# Side-chain replacements in a minibinder against Methanopyrus kandleri MK0488

The surface of protein MK0488 covered by this 67-residue minibinder has two main parts. A helix and the proline-rich loop after it lie under the binder's first helix, while a largely hydrophobic group of strands receives the binder's C-terminal tail.

Target sequence: MGEKLTLEEGEFLVRLARKAIVHYLESGKKIEEKPPTQRLAEKRGVFVTLKKYPDDELRGCIGFPEPIKPLVEATVEAAISAATGDPRFPPMRDPSEMEEIKIEVSVLTPPKKLEVDNPKEYVEKIEIGRHGIIVRRGARSGLLLPQVPVEEGWDEIEFLSHACLKAGLPPDWWCSPDCEIYVFEAQVFEEEEPEGPVRERDLAEEQ

Starting binder sequence: QNLVEILLLQFEFADKQGRMTEELREMKKKFTDMVENGGYTEEELRELFQEFVQVLQRDFGLWFPLI

The predicted pose of the binder on its target:
Amino acid sequence: MGEKLTLEEGEFLVRLARKAIVHYLESGKKIEEKPPTQRLAEKRGVFVTLKKYPDDELRGCIGFPEPIKPLVEATVEAAISAATGDPRFPPMRDPSEMEEIKIEVSVLTPPKKLEVDNPKEYVEKIEIGRHGIIVRRGARSGLLLPQVPVEEGWDEIEFLSHACLKAGLPPDWWCSPDCEIYVFEAQVFEEEEPEGPVRERDLAEEQ
Amino acid sequence: QNLVEILLLQFEFADKQGRMTEELREMKKKFTDMVENGGYTEEELRELFQEFVQVLQRDFGLWFPLI
Repeated sequence: MGEKLTLEEGEFLVRLARKAIVHYLESGKKIEEKPPTQRLAEKRGVFVTLKKYPDDELRGCIGFPEPIKPLVEATVEAAISAATGDPRFPPMRDPSEMEEIKIEVSVLTPPKKLEVDNPKEYVEKIEIGRHGIIVRRGARSGLLLPQVPVEEGWDEIEFLSHACLKAGLPPDWWCSPDCEIYVFEAQVFEEEEPEGPVRERDLAEEQ
Repeated sequence: QNLVEILLLQFEFADKQGRMTEELREMKKKFTDMVENGGYTEEELRELFQEFVQVLQRDFGLWFPLI
């Protein structure tokens, strides 16, 4: 359904992601946790992002954009994968590494295909600070979360171009009549510092 | 050998997570044969890695959003 989570629910997911990583590194097993609310039991897309503190350098980011598993379970699996299964980084091995890591959890609305008559409409319909996007061509796809263009200072064309590059496509492929673009939104909950207070980001305000 | 190490670790992680389907097992065998026989190019390894990522997305819904 895509209902908004409360800050308390978002904080639960952030704390759960941290617990899941530490537990996995210590035991080799996934933590099992009961969702404290019905919204946290529902199937939702989620990404877990790990950043080094204080520079915010990326350390891992993995997730499930489609609502295919309960949010709590998806968060646990995404967290472990971000720490140990992101091919861009060495697998985390020592749980003490998490002491220098901030966690960000992005809870997604279901992606919806943008229907357009011509590609210029993508530029008009995609909103920086609101939308994440998925670009698709057959088996090739690329996803960018809504915080990415805000953090990079991109406009809509740059956002679309980089999403195409993520899919292994030319940067102007979004102009193709065969282009499939999906949009989604996210609530983004982050630690202000490792194990610190959790806040919800306001991406529209940050741009 | 950086991409070889990446793929070794990725297959190991997929196995630990219970994701080794028949298709992924066949892909691992292809990878192992390539490395043991030594007749591979970097481009061939990149293509195999792309296939690996596509299978994770298709079969498990698992994504690597970049930057």

All structures and effects on binding are computed rather than measured. Each mutant is built on and compared with the baseline, the best design up to that point.

## Ile6Arg, Trp63Phe and Leu66Tyr

The Ile6Arg/Trp63Phe/Leu66Tyr form is predicted to grip the target about as tightly as the starting design, which remains the baseline. Binder Arg6 trades packing on target Pro87 for a hydrogen bond to the Arg88 backbone. The smaller Phe63 gives up target Ile134 and Gly142, while binder Tyr66 adds packing and a hydrogen bond to target Glu151. Gains and losses may cancel.

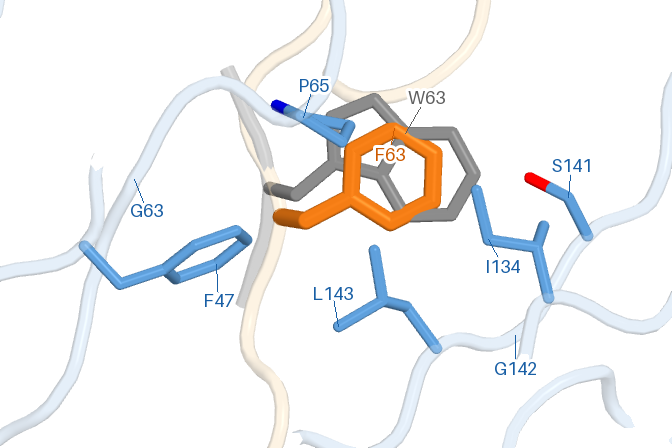
Trp63Phe, with the old side chain gray, the new one orange, and target residues including Phe47, Ile134 and Leu143 blue. The close-ups each come from a single predicted structure, whose polar contacts are dashed; a bond that most other predictions lack is treated as absent in the text.

## Leu9Asp, Trp63Phe, Leu66Tyr and Ile67Gln

If Leu9Asp, Trp63Phe, Leu66Tyr and Ile67Gln are made, binding is expected to be better, and all four enter the baseline. Binder Tyr66 lies against target Thr49, Leu58, Cys61 and Val148 and bonds to Glu151, a setting suited to a ring with a polar tip. Binder Asp9 keeps leucine's contact with target Pro91, and position 67 remains peripheral. Because the preceding mutant shares Phe63 and Tyr66, the difference presumably involves the two polar replacements or the retention of Ile6.

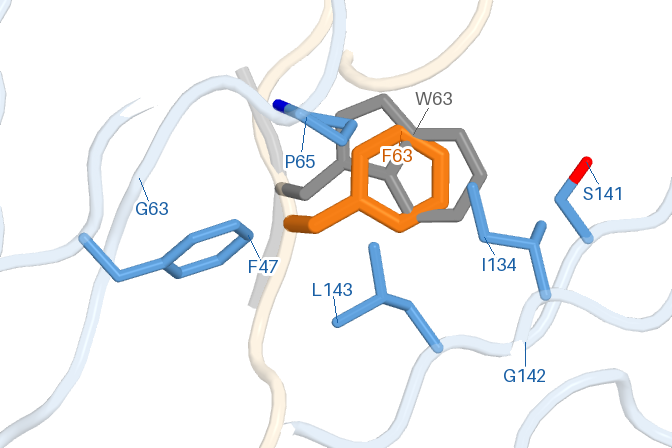
Trp63Phe beside target Phe47, Pro65, Ser141 and Leu143.

## Phe13Thr and Gln57Tyr

The model suggests that Phe13Thr with Gln57Tyr leaves affinity lower than before, so neither is kept. Binder Phe13 covers target Ile80, Ser81, Thr84 and Gly85, whereas threonine only grazes Thr84. Binder Tyr57 exchanges a bond to the target's Ser141 backbone for contacts with its Pro65 and Arg136. Uncovering the target helix is a plausible cost, although the replacements are not separated.

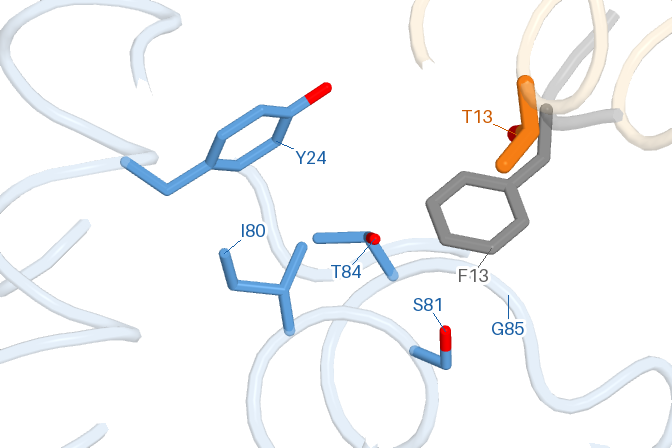
Phe13Thr facing target Tyr24, Ile80, Ser81, Thr84 and Gly85.

## Gln10Ala, Lys29Ala, Phe63Trp and Pro65Gly

Against the target, the Gln10Ala/Lys29Ala/Phe63Trp/Pro65Gly mutant is predicted to perform worse than the baseline and is set aside. Binder Ala10 loses the hydrogen bond to target Gly85, and binder position 29 makes no lasting contact. Trp63 regains target Ile134 and Gly142, and Gly65 replaces proline's packing with backbone bonds to target Cys61 and Arg88. Binder Phe13 also loses some packing, leaving no single evident cause.

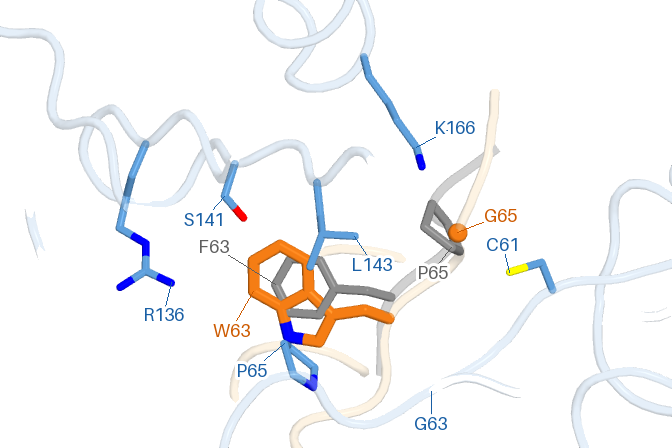
Phe63Trp and Pro65Gly near target Cys61, Gly63, Ser141 and Leu143.

## Lys16Phe and Phe63Trp

Carrying Lys16Phe and Phe63Trp, the binder is severely impaired in predicted binding, and the baseline stands. Binder Phe16 gains packing on target Tyr24 and Gly28, and Trp63 again reaches target Ile134. However, binder Gln17 and Arg19 lose their hydrogen bonds to target Tyr24 and Ser81. The new ring at position 16 may disturb its polar neighbours, but the contacts do not fully explain so large a drop.

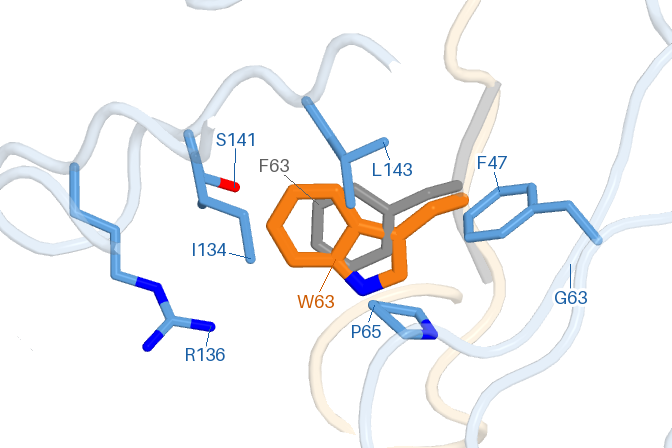
Phe63Trp among target Phe47, Ile134, Arg136 and Leu143.

## Gln10Ala, Val55Ile, Phe63Trp and Pro65Gly

The Gln10Ala/Val55Ile/Phe63Trp/Pro65Gly form is modelled to grip the target less tightly and is not retained. Binder position 55 has no stable target contact with either side chain. Again Ala10 loses the bond to target Gly85, Trp63 reaches target Ile134, and Gly65 pairs with target Cys61. The similar result with Lys29Ala points to something among the three shared replacements.

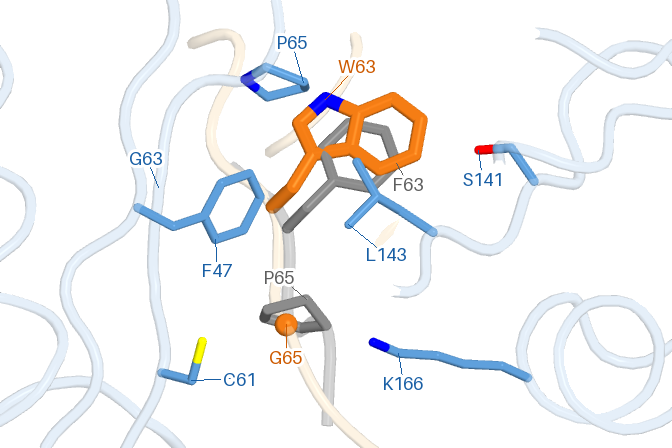
Phe63Trp and Pro65Gly beside target Phe47, Cys61, Gly63 and Leu143.

## Gly61Phe and Phe64Ala

If Gly61Phe and Phe64Ala are made, predicted binding is comparable, and the baseline is unchanged. Binder Phe61 finds target Ile68. Ala64 gives up packing on target Ile62, Asp86 and Pro87 but keeps its backbone bond to Lys166. Either the ring at binder position 64 is dispensable or the new contacts compensate for it.

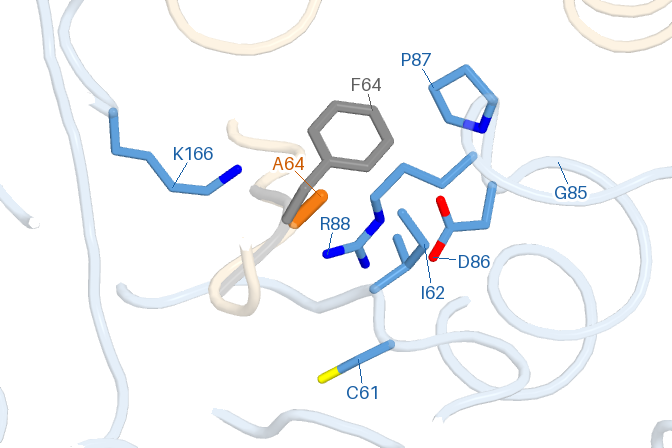
Phe64Ala near target Ile62, Asp86, Pro87 and Lys166.

## Gln10Met, Phe64Val and Gln67Asp

The model suggests that Gln10Met, Phe64Val and Gln67Asp together lower affinity, so they are dropped. Binder Met10 loses the bond to target Gly85, Val64 shifts from target Asp86 and Pro87 toward Arg88 and Lys166, and Asp67 bonds to target His162. Binder Phe13 and Arg19 also release target Ile80 and Ser81, so the first helix may sit less well.

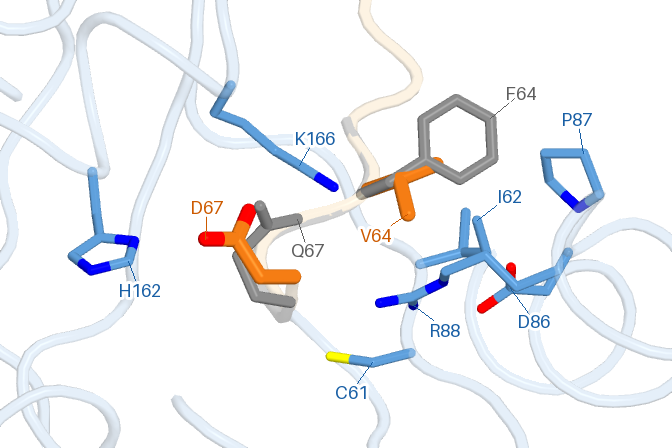
Phe64Val and Gln67Asp with target Ile62, Arg88, His162 and Lys166.

## Ile6Arg and Pro65Gly

Against the target, the Ile6Arg/Pro65Gly mutant is predicted to perform better than the baseline and replaces it. Binder Arg6 rests on target Phe89 and Pro90 instead of Pro87. Gly65 gives up proline's packing but forms main-chain hydrogen bonds with target Cys61 and Leu145. Glycine offers flexibility and an amide hydrogen that proline lacks, which may help the tail fit. Both replacements appear in earlier mutants that bring no gain, so context seems to matter.

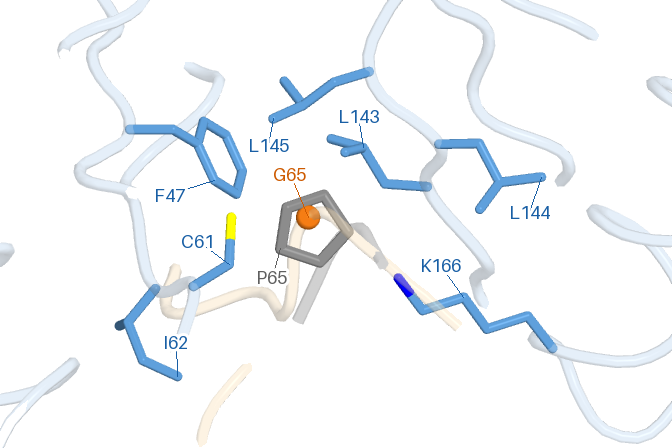
Pro65Gly among target Phe47, Cys61 and Leu145.

## Gln10Trp, Phe13Tyr and Phe64Met

Carrying Gln10Trp, Phe13Tyr and Phe64Met, the binder is impaired in computed binding, and none is adopted. Binder Trp10 preserves the bond to target Gly85, while Met64 loses target Ile62. Tyr13 bonds to target Thr84 but no longer covers Tyr24, Ile80 or Ser81. Accommodating the hydroxyl may pull the ring off this patch.

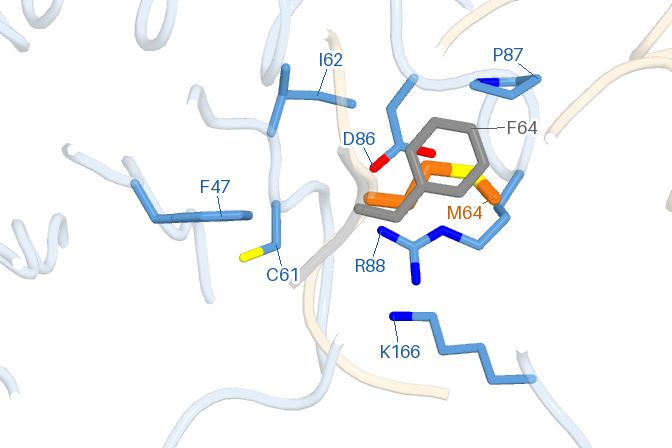
Phe64Met beside target Ile62, Pro87, Arg88 and Lys166.

## Gln10Thr, Gln54Asn, Leu62Ile and Phe64Asp

The Gln10Thr/Gln54Asn/Leu62Ile/Phe64Asp form is predicted to grip less tightly, leaving the baseline in place. Binder Thr10 loses the bond to target Gly85, while contacts at positions 54 and 62 change little. Asp64 forms a salt bridge with target Lys166, but neighbouring binder Gly65 loses its bond to target Leu145. The charge pair may not repay the cost of desolvating aspartate and shifting the tail.

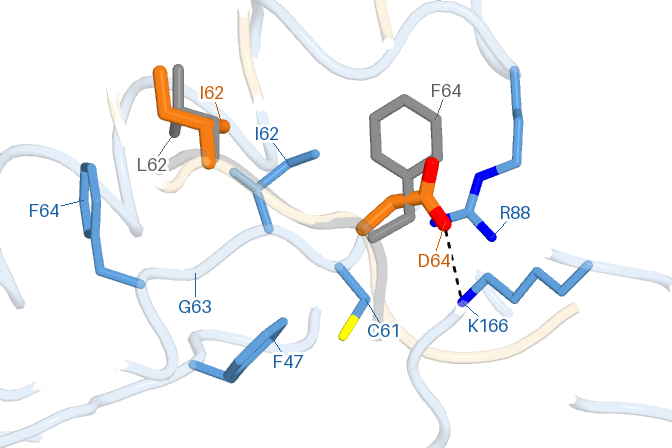
Phe64Asp and Leu62Ile near target Ile62, Phe64, Arg88 and Lys166.

## Asp9Val and Phe13Val

If Asp9Val and Phe13Val are made, binding is expected to be poorer, so neither is carried forward. Binder Val9 still meets target Pro91 but cannot form aspartate's salt bridge with Arg93. Val13 retains only target Gly85 from the patch that phenylalanine covers. Like threonine, it seems too short to span that surface.

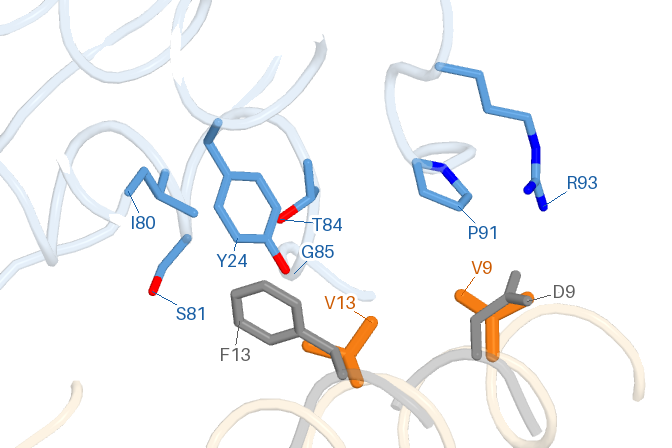
Phe13Val and Asp9Val facing target Ile80, Gly85, Pro91 and Arg93.

## Arg6Leu, Arg46Glu and Phe63Trp

The model suggests that Arg6Leu, Arg46Glu and Phe63Trp leave affinity lower than before, and the baseline holds. Binder Leu6 moves from target Phe89 and Pro90 to Pro87, and binder position 46 has no persistent contact. Trp63 reaches target Ile134, while binder Gly65 loses its bond to target Leu145. The bulkier ring may displace the tail.

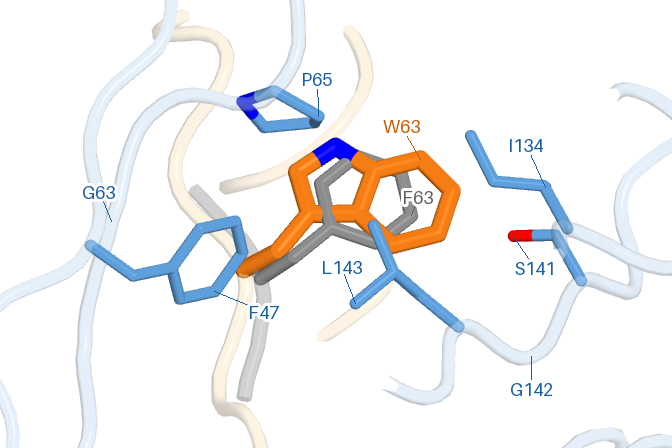
Phe63Trp against target Phe47, Pro65, Ile134 and Leu143.

## Thr21Ser, Phe49Glu and Phe63Trp

Against the target, the Thr21Ser/Phe49Glu/Phe63Trp mutant is computed to perform worse than the baseline and is discarded. Binder Glu49 largely loses phenylalanine's contact with target Pro87, and Ser21, like threonine, has no regular target partner. Trp63 again coincides with loss of the bond between binder Gly65 and target Leu145. Both lost packing and a shifted tail could contribute.

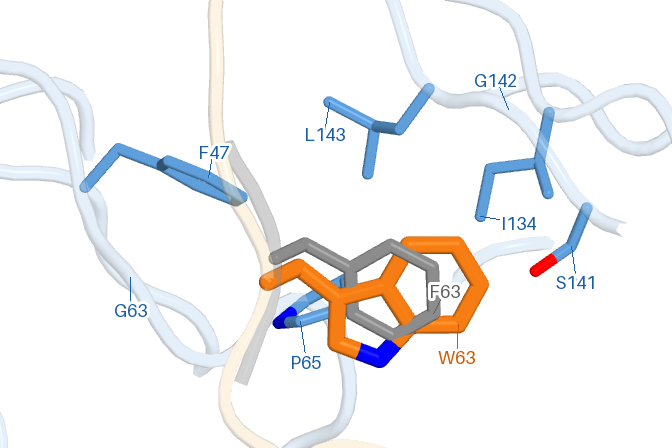
Phe63Trp with target Phe47, Gly63, Ile134 and Ser141.

## Leu3Ile, Gln10Ala and Phe64Pro

Carrying Leu3Ile, Gln10Ala and Phe64Pro, the binder is improved in predicted binding and becomes the baseline. Binder Ile3 makes no sustained contact, and Ala10 loses the bond to target Gly85, which therefore appears dispensable. Pro64 sheds most of phenylalanine's packing but still touches target Lys166 and keeps its backbone bond to it. Proline may stiffen the tail in its bound shape, although a new salt bridge between binder Glu51 and target Arg140 could also help.

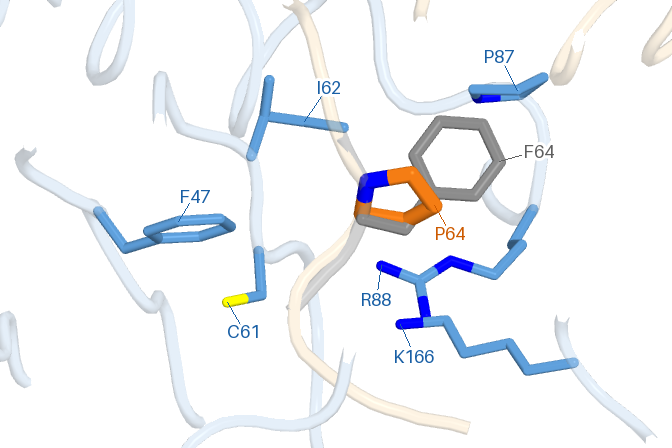
Phe64Pro near target Ile62, Pro87, Arg88 and Lys166.

## The resulting design

This last mutant is the best overall, with predicted binding far better than at the start and a confidently modelled interface. It carries Leu3Ile, Ile6Arg, Leu9Asp, Gln10Ala, Trp63Phe, Phe64Pro, Pro65Gly, Leu66Tyr and Ile67Gln.

Final binder sequence: QNIVERLLDAFEFADKQGRMTEELREMKKKFTDMVENGGYTEEELRELFQEFVQVLQRDFGLFPGYQ

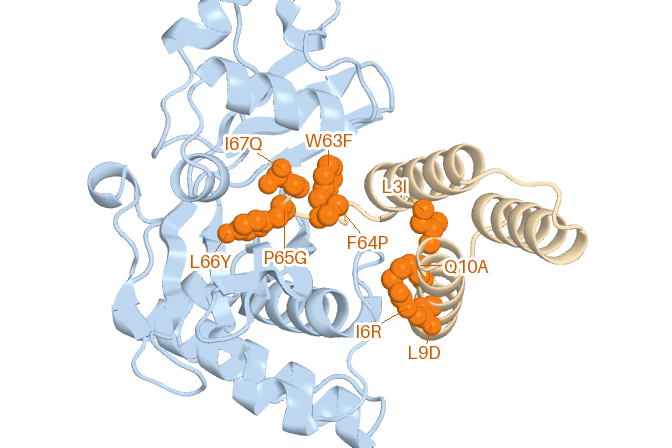
The whole final complex, with the target pale blue, the binder pale orange and side chains that differ from the start as orange spheres.

## What the predictions favor

Because no replacement is tested alone, these preferences are inferences. On the binder's first helix, the predictions favor phenylalanine at 13 to cover target Tyr24 and the Ile80 to Gly85 patch, arginine at 6 along target Phe89 and Pro90, and aspartate at 9 near target Arg93. Alanine suffices at 10. On the third helix, binder Phe49 supplies a ring against target Pro87, while Glu51, Gln54 and Gln57 offer polar partners to target Arg140 and Ser141.

In the tail, they favor main-chain hydrogen bonding supported by well-fitted rings. Binder Phe63 sits on target Phe47 and Leu143 and pairs with Gly63, rigid Pro64 meets target Lys166, and flexible Gly65 pairs with target Cys61 and Leu145. Binder Tyr66 combines broad packing with a bond to target Glu151.

The predictions disfavor shrinking or hydroxylating binder Phe13, and mutants with acidic residues at 49 or 64 or phenylalanine at 16 also fall behind. The most often repeated warning concerns tryptophan at 63, which touches more of the target than phenylalanine, although every mutant restoring it is predicted to bind less well.